# Designing a nanobody against a DUF421 domain-containing protein from Cohnella

Target sequence: MDQTLSAKIRFAPLPYVLIMDGEVRDDNLDKLGRNRFWLRSQLRQRGIRSFKSVYYCSIDRRGKLYIAR

Starting nanobody, numbered sequentially along the chain: DVQLVESGGGLVQPGGSLRLSCAASGRTFSIDAMGWFRQAPGKEREFVVAILANGITLDAVSLEGRFTISRDNAKNTVYLQINSLRPEDTAVYYCASDRGRGLLGSFLPEEYDYWGQGTLVTVSS

Backbone model:
């Protein structure tokens, strides 16, 4: 099928995933020198109080956070 | 021939709201990721918000939820609602599409295959 699009995504710089399907990736937080306290404070900017309500959260190399609920 | 055409830009006052439209033609875009990006003068193109085919939306936390994407597949159109406009929101806003399949690529401009020509939003200072 469209192998060019799939290969393009695979080779793109990918962010660190911090939450997937409501589960926090503590290993990735540790790699960033961060913890769940820090992550919770970042998510409060969007009124989010529970990691379980977050489907996806990632951070890029510039420190920008992206979220899908 | 695939085309994306943005509209709805203009001059707005700080604190105001604006709705941008992106009409797609040439094929059905219902299975595409659709995204909005913006570029202020002298700055790199920046991710604003995206919607996947399944309706999941991705946004940048730093934009504080002021930007909302929606999709009308029957009209082959996506919309960007911009609220609480600030002077720093002044930029050319671009619509883009990609048949990519994941959240991980949706904020990267290089992952999008089709781009509109942009619509200018100016927020008066």
């Amino acid at each position: 099928m469209d192998q060019t699009l799939s290969a393009k995504i695979r080779f793109a710089p990918l962010p660190y995933v911090l939450i997937m399907d409501g589960e926090v990736r503590d290993d990735n937080l540790d790699k960033l020198g961060r913890n769940r306290f820090w992550l919770r404070s970042q998510l409060r900017q969007r009124g989010i109080r529970s990691f379980k309500s977050v489907y996806y959260c990632s951070i890029d190399r510039r420190g920008k956070l992206y979220i899908a609920r | 021939d695939v085309q994306l055409v943005e509209s709805g830009g203009g001059l707005v006052q700080p604190g105001g709201s604006l709705r941008l439209s992106c009409a797609a033609s040439g094929r059905t875009f219902s299975i595409d990721a659709m995204g909005w990006f913006r570029q202020a003068p002298g700055k790199e193109r920046e991710f604003v918000v995206a919607i996947l085919a399944n309706g999941i939306t991705l946004d940048a936390v730093s934009l504080e939820g002021r930007f909302t994407i929606s999709r009308d597949n029957a009209k082959n159109t996506v919309y960007l609602q911009i609220n609480s406009l600030r002077p720093e929101d002044t930029a050319v806003y671009y619509c883009a599409s990609d048949r990519g399949r994941g959240l991980l690529g949706s904020f990267l401009p290089e992952e999008y295959d089709y781009w509109g020509q942009g619509t200018l939003v100016t927020v008066s200072s």

All structures described here were predicted, and every effect on binding was inferred from those models rather than measured.

## CDR3 and its surroundings

The first candidate carried D98G in the nanobody's CDR3, and predicted binding went up. Neither the aspartate nor the glycine held a steady contact with the target, so the contacts did not explain the gain. Removing a charge or freeing the backbone may have helped the loop settle. This candidate became the baseline.

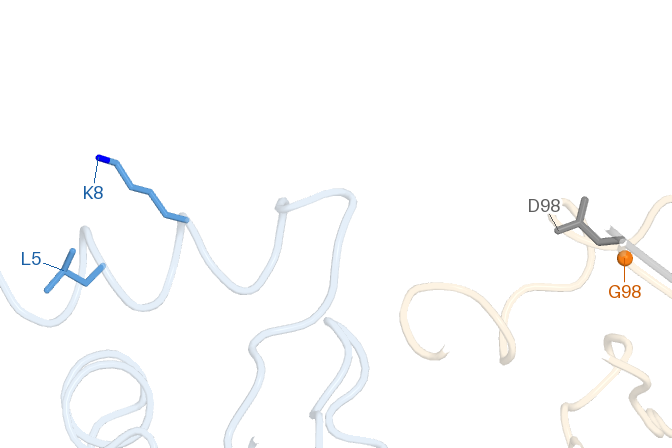
D98G near target L5 and K8, with the old side chain in gray, the new one in orange and target residues in blue. Each close-up shows one of several predicted models, with close polar atoms joined by dashes; the discussion ignores those that don't recur across predictions.

The A53L/I56V/L103Y variant's predicted affinity decreased, and the baseline was retained. In CDR2, position 53 made no steady contact in either form, while shortening I56 to valine traded packing on target Y55 for a glancing touch on A68. In CDR3, L103 had lain against target Y55 and Y56, whereas tyrosine met M20, Y56 and A68. Losing both contacts with Y55 was a plausible cause, although no single substitution could be blamed.

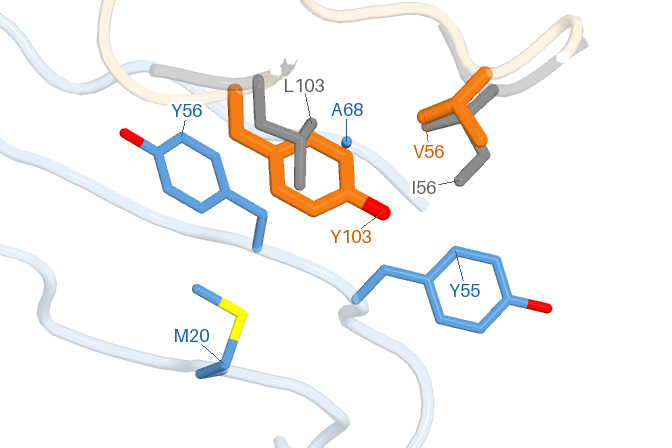
L103Y and I56V with target M20, Y55, Y56 and A68.

The CDR3 candidate L103F/L104F/F107D probably bound far less strongly and was discarded. In the baseline, L103 had packed against target Y55 and Y56, L104 against Y56, and F107 against P15 and Y66. The variant could not be placed on the target with confidence. Two bulkier side chains and a new charge may together have been too much for this largely hydrophobic surface.

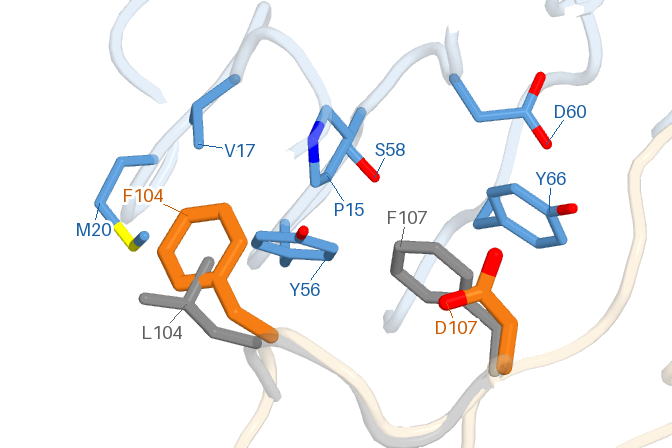
L104F and F107D laid onto the baseline pose, with target P15, Y56, D60 and Y66.

L103M alone was expected to bind more weakly than the baseline and was not kept. Methionine reached the same target tyrosines, Y55 and Y56, but the nanobody's L58 lost its packing on target Y66. Branched leucine may have seated the binder better than the more flexible methionine did.

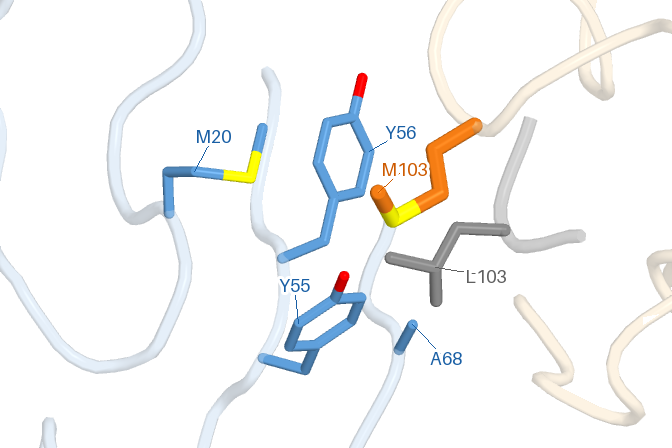
L103M with target M20, Y55, Y56 and A68.

With F107H, predicted binding rose. Phenylalanine had touched target P15 and Y66, while histidine kept only Y66, and the nanobody's L58 lost a contact with target A68. These losses did not account for the gain, though a smaller, more polar ring may have suited the site. F107H joined D98G in the baseline.

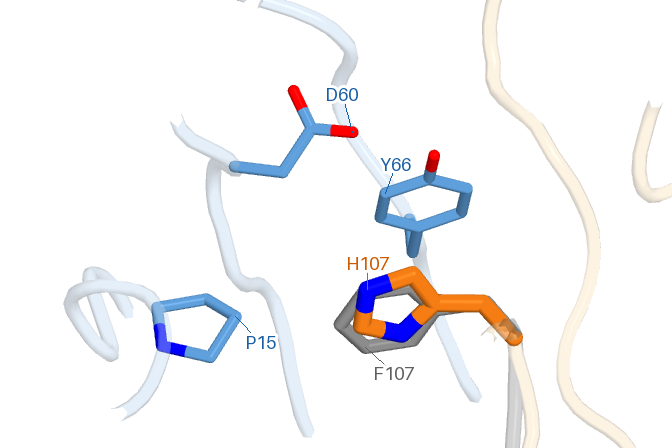
F107H with target P15, D60 and Y66, the old binder laid onto the new pose.

H107Y lowered the computed affinity. Tyrosine packed on target P15 as well as Y66, and the nanobody's L58 regained target A68, much as with phenylalanine. Both larger rings thus made more contacts than histidine yet fared worse, suggesting that fit mattered more here than added surface. Histidine stayed.

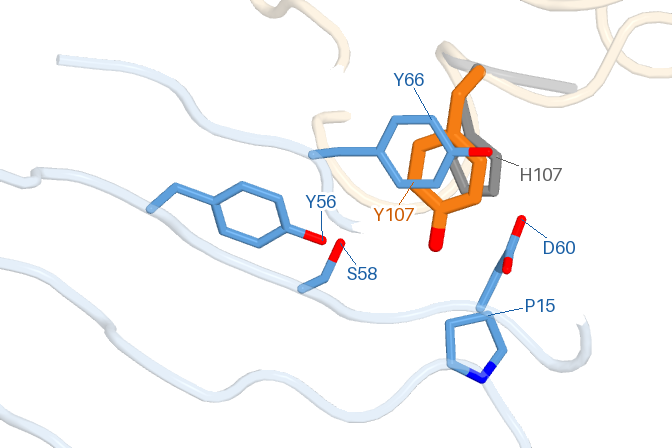
H107Y with target P15, Y56, D60 and Y66.

## CDR2 and the target's strands

The L58Y candidate probably bound much less strongly. Leucine, in CDR2, had nestled against target Y56, Y66 and I67. Tyrosine kept all three, reached A68 and formed a hydrogen bond with target S58, while framework residue V61 gained packing on target Y66. Nothing in these contacts explained so large a drop, but a long, rigid ring may have strained a site suited to leucine. L58 was retained.

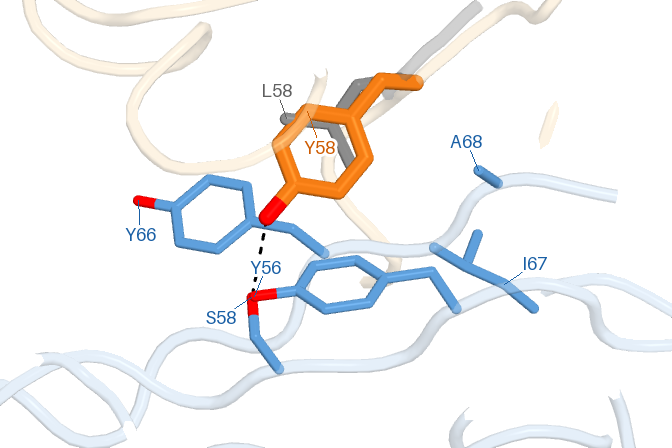
L58Y with target Y56, S58, Y66, I67 and A68.

D59N/L103V/E110Q was expected to show weaker binding than the baseline and was set aside. In CDR2, D59 had formed a salt bridge with target R46 and a backbone hydrogen bond with I67. Neutral asparagine preserved only the backbone bond. V103 still lay on target Y55 and Y56, position 110 in CDR3 had no steady contact before or after, and the nanobody's V61 gained target Y66. The missing salt bridge was the likeliest cause, though it was not tested separately.

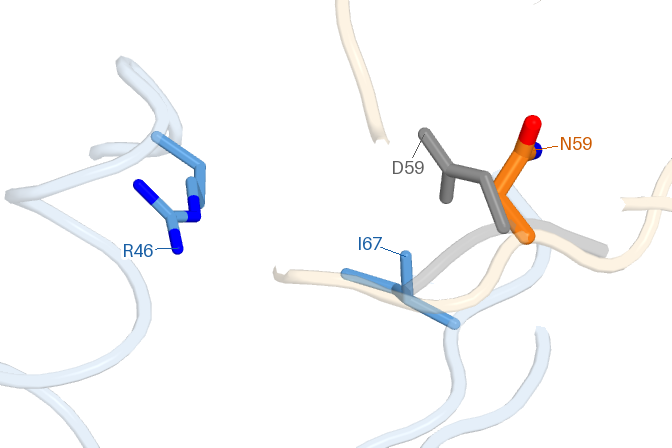
D59N with target R46 and I67.

Predicted binding went up with D59E/G100Y/E111V. Glutamate, one methylene longer than aspartate, kept the salt bridge to target R46 and the backbone bond to I67 while adding packing against both. Two CDR3 positions that had lacked steady contacts now engaged the target's N-terminal loop: Y100 rested on S6, and V111 packed on K8 and made a backbone hydrogen bond to it.

Elsewhere in the nanobody, R99 gained a backbone hydrogen bond to target K8, V61 reached target Y66, and L103 reached target A68. The broader interface plausibly explained the improvement, but the credit could not be divided among the substitutions. All three entered the baseline.

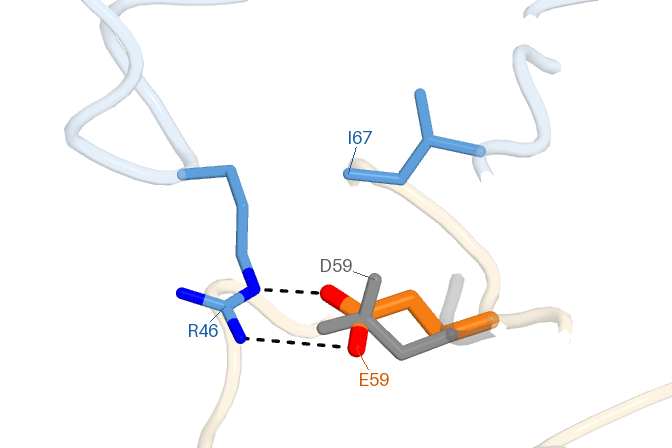
D59E with target R46 and I67.

## The CDR loops and the target's N-terminal segment

The modelled affinity of I31T/A53P/R99P decreased, leaving the baseline unchanged. Position 31 in CDR1 and position 53 in CDR2 had no steady target contact in either form. R99P removed a backbone hydrogen bond to target K8, V111 lost both of its interactions with that lysine, and L104 lost its packing on target L14. Proline restricts the backbone and may have reshaped CDR3, although the other two substitutions could have contributed.

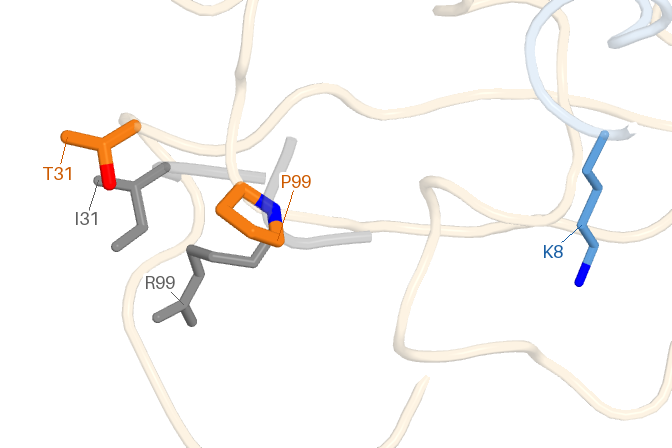
R99P and I31T with target K8.

L103M/L104F/H107L probably bound far less strongly and was dropped. In this baseline, L103 lay on target Y55, Y56 and A68, L104 on L14 and P15, and H107 on P15 and Y66. No reliable arrangement of the variant complex emerged. All three replacements were hydrophobic, which suggested that this patch needed particular shapes as well as nonpolar surface.

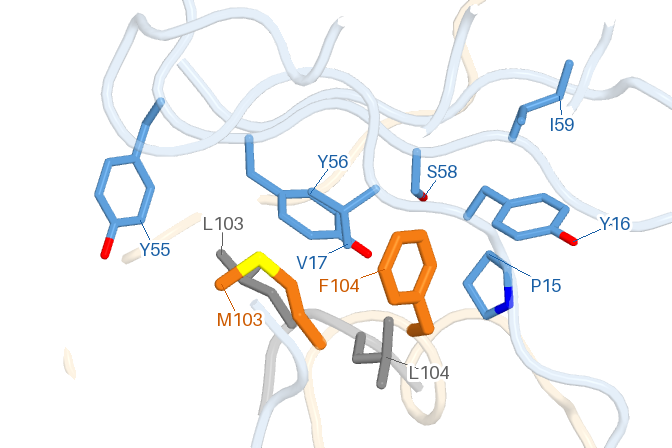
L104F and L103M laid onto the baseline pose, with target P15, V17, Y55 and Y56.

A53P on its own was expected to bind more weakly than the baseline. Neither residue held a steady target contact, yet three CDR3 interactions disappeared: R99 with target K8, L103 with A68, and L104 with L14. A proline in CDR2 may have shifted the neighboring loop, and it could also have accounted for part of the decline with I31T/A53P/R99P. Alanine was kept.

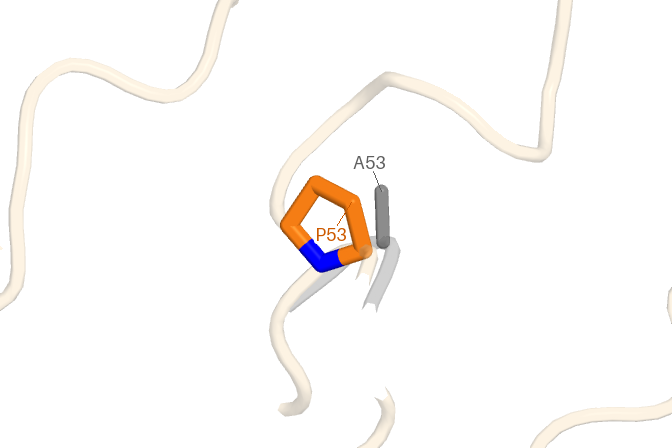
A53P, with no target residue close enough to be drawn.

## CDR2 and CDR3 across the binding face

With H107M, predicted binding fell sharply. Histidine had packed against target P15 and Y66, whereas the methionine variant yielded no trustworthy pose. Together with the phenylalanine and tyrosine results, this suggested that the site favored a compact, polar ring over either a larger ring or a flexible chain. H107 remained.

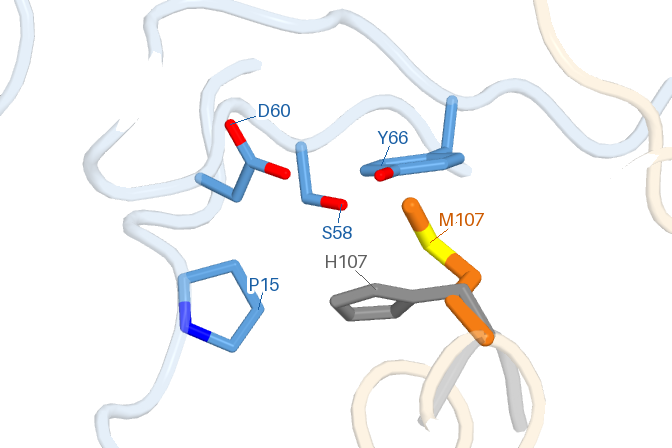
H107M laid onto the baseline pose, with target P15, S58, D60 and Y66.

The L58I/E59D/H107E variant's predicted affinity decreased greatly, and it was rejected. Isoleucine, which branches closer to the backbone than leucine, lost target Y56 and only grazed Y66, I67 and A68. Aspartate kept the salt bridge to target R46 and the backbone bond to I67 but gave up packing on both. E107 retained target Y66 but lost P15. The nanobody's V61, L103 and L104 also lost target Y66, A68 and L14, respectively, so the decline may have reflected loosening across the whole interface.

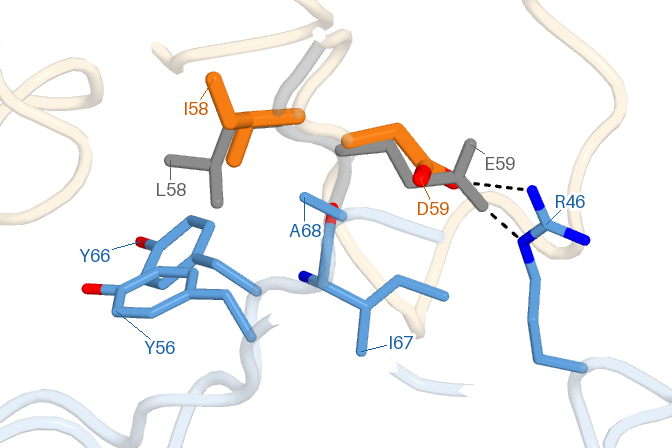
E59D and L58I with target R46, Y56, Y66, I67 and A68.

The T57V candidate probably bound about as strongly as the baseline. Threonine and valine are similar in shape, and at this CDR2 position both only brushed target I67, A68 and R69. The hydroxyl group apparently contributed little, and the substitution was not adopted.

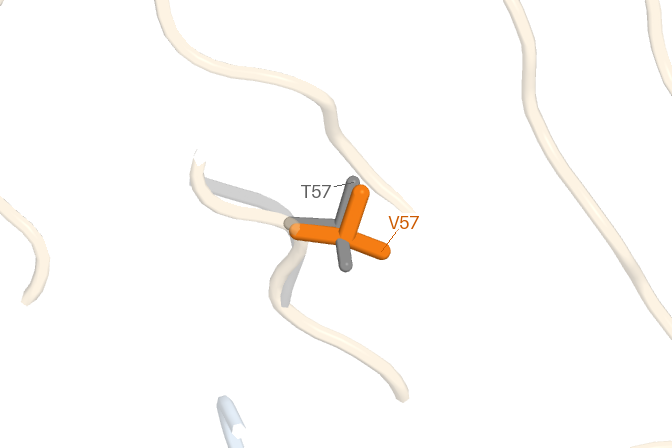
T57V, with no target residue near enough to be shown.

V111Y was expected to show weaker binding than the baseline. Valine had packed on target K8 and made a backbone hydrogen bond to it, but tyrosine held no steady contact. The nanobody also lost the R99 backbone bond and a D113 salt bridge, both to K8. The large ring may have disrupted the cluster around this lysine, and valine was retained.

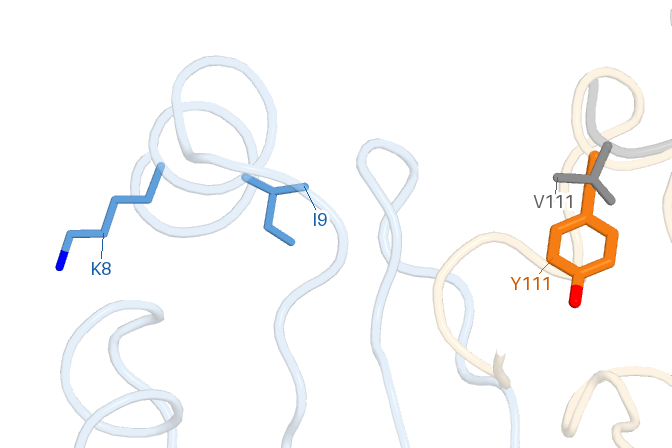
V111Y with target K8 and I9.

## The interface as a whole

The best design carried D59E/D98G/G100Y/F107H/E111V. It had a confidently modelled interface and was predicted to bind far better than the starting nanobody.

Final sequence: DVQLVESGGGLVQPGGSLRLSCAASGRTFSIDAMGWFRQAPGKEREFVVAILANGITLEAVSLEGRFTISRDNAKNTVYLQINSLRPEDTAVYYCASGRYRGLLGSHLPEVYDYWGQGTLVTVSS

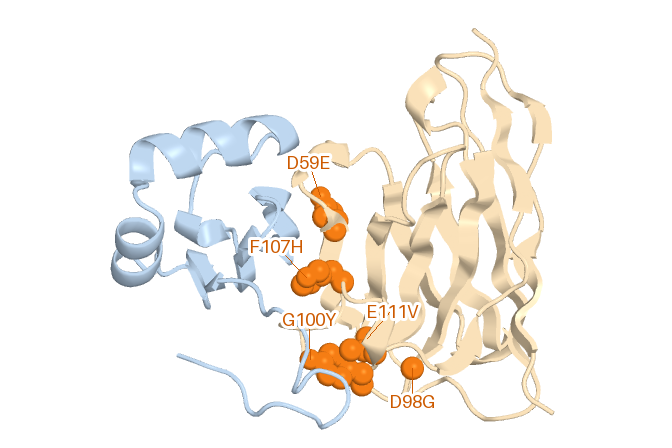
The final complex, with the target in pale blue, the nanobody in pale orange and side chains that differ from the start as orange spheres.

The predictions favored a closely fitted hydrophobic center. Nanobody I56, L58 and L103 covered target Y55, Y56 and Y66 to A68, with framework F47, A60 and V61 also meeting Y66. L104 lay on target L14 and P15, and histidine was the preferred residue at 107, against P15 and Y66. Backbone hydrogen bonds from nanobody E59 and V61 to target I67 and L65 secured the strand.

Around this center, the models favored acidic partners for the target's basic residues: nanobody E59 for R46, E44 for R62, E46 for K64 and D113 for K8, although the last three were never varied. Nanobody R99, Y100, L108 and the compact V111 held the target loop at S6, K8 and I9, and glycine was preferred to aspartate at 98.

The predictions argued against tyrosine at nanobody positions 58, 107 and 111, methionine at 103 and 107, and proline at 53. Neutralizing position 59 and placing phenylalanine at 104 were also disfavored, though only in combination with other substitutions. Extra contacts were no guarantee of better predicted binding, and the models favored side chains that fitted their sites while preserving their neighbors' interactions.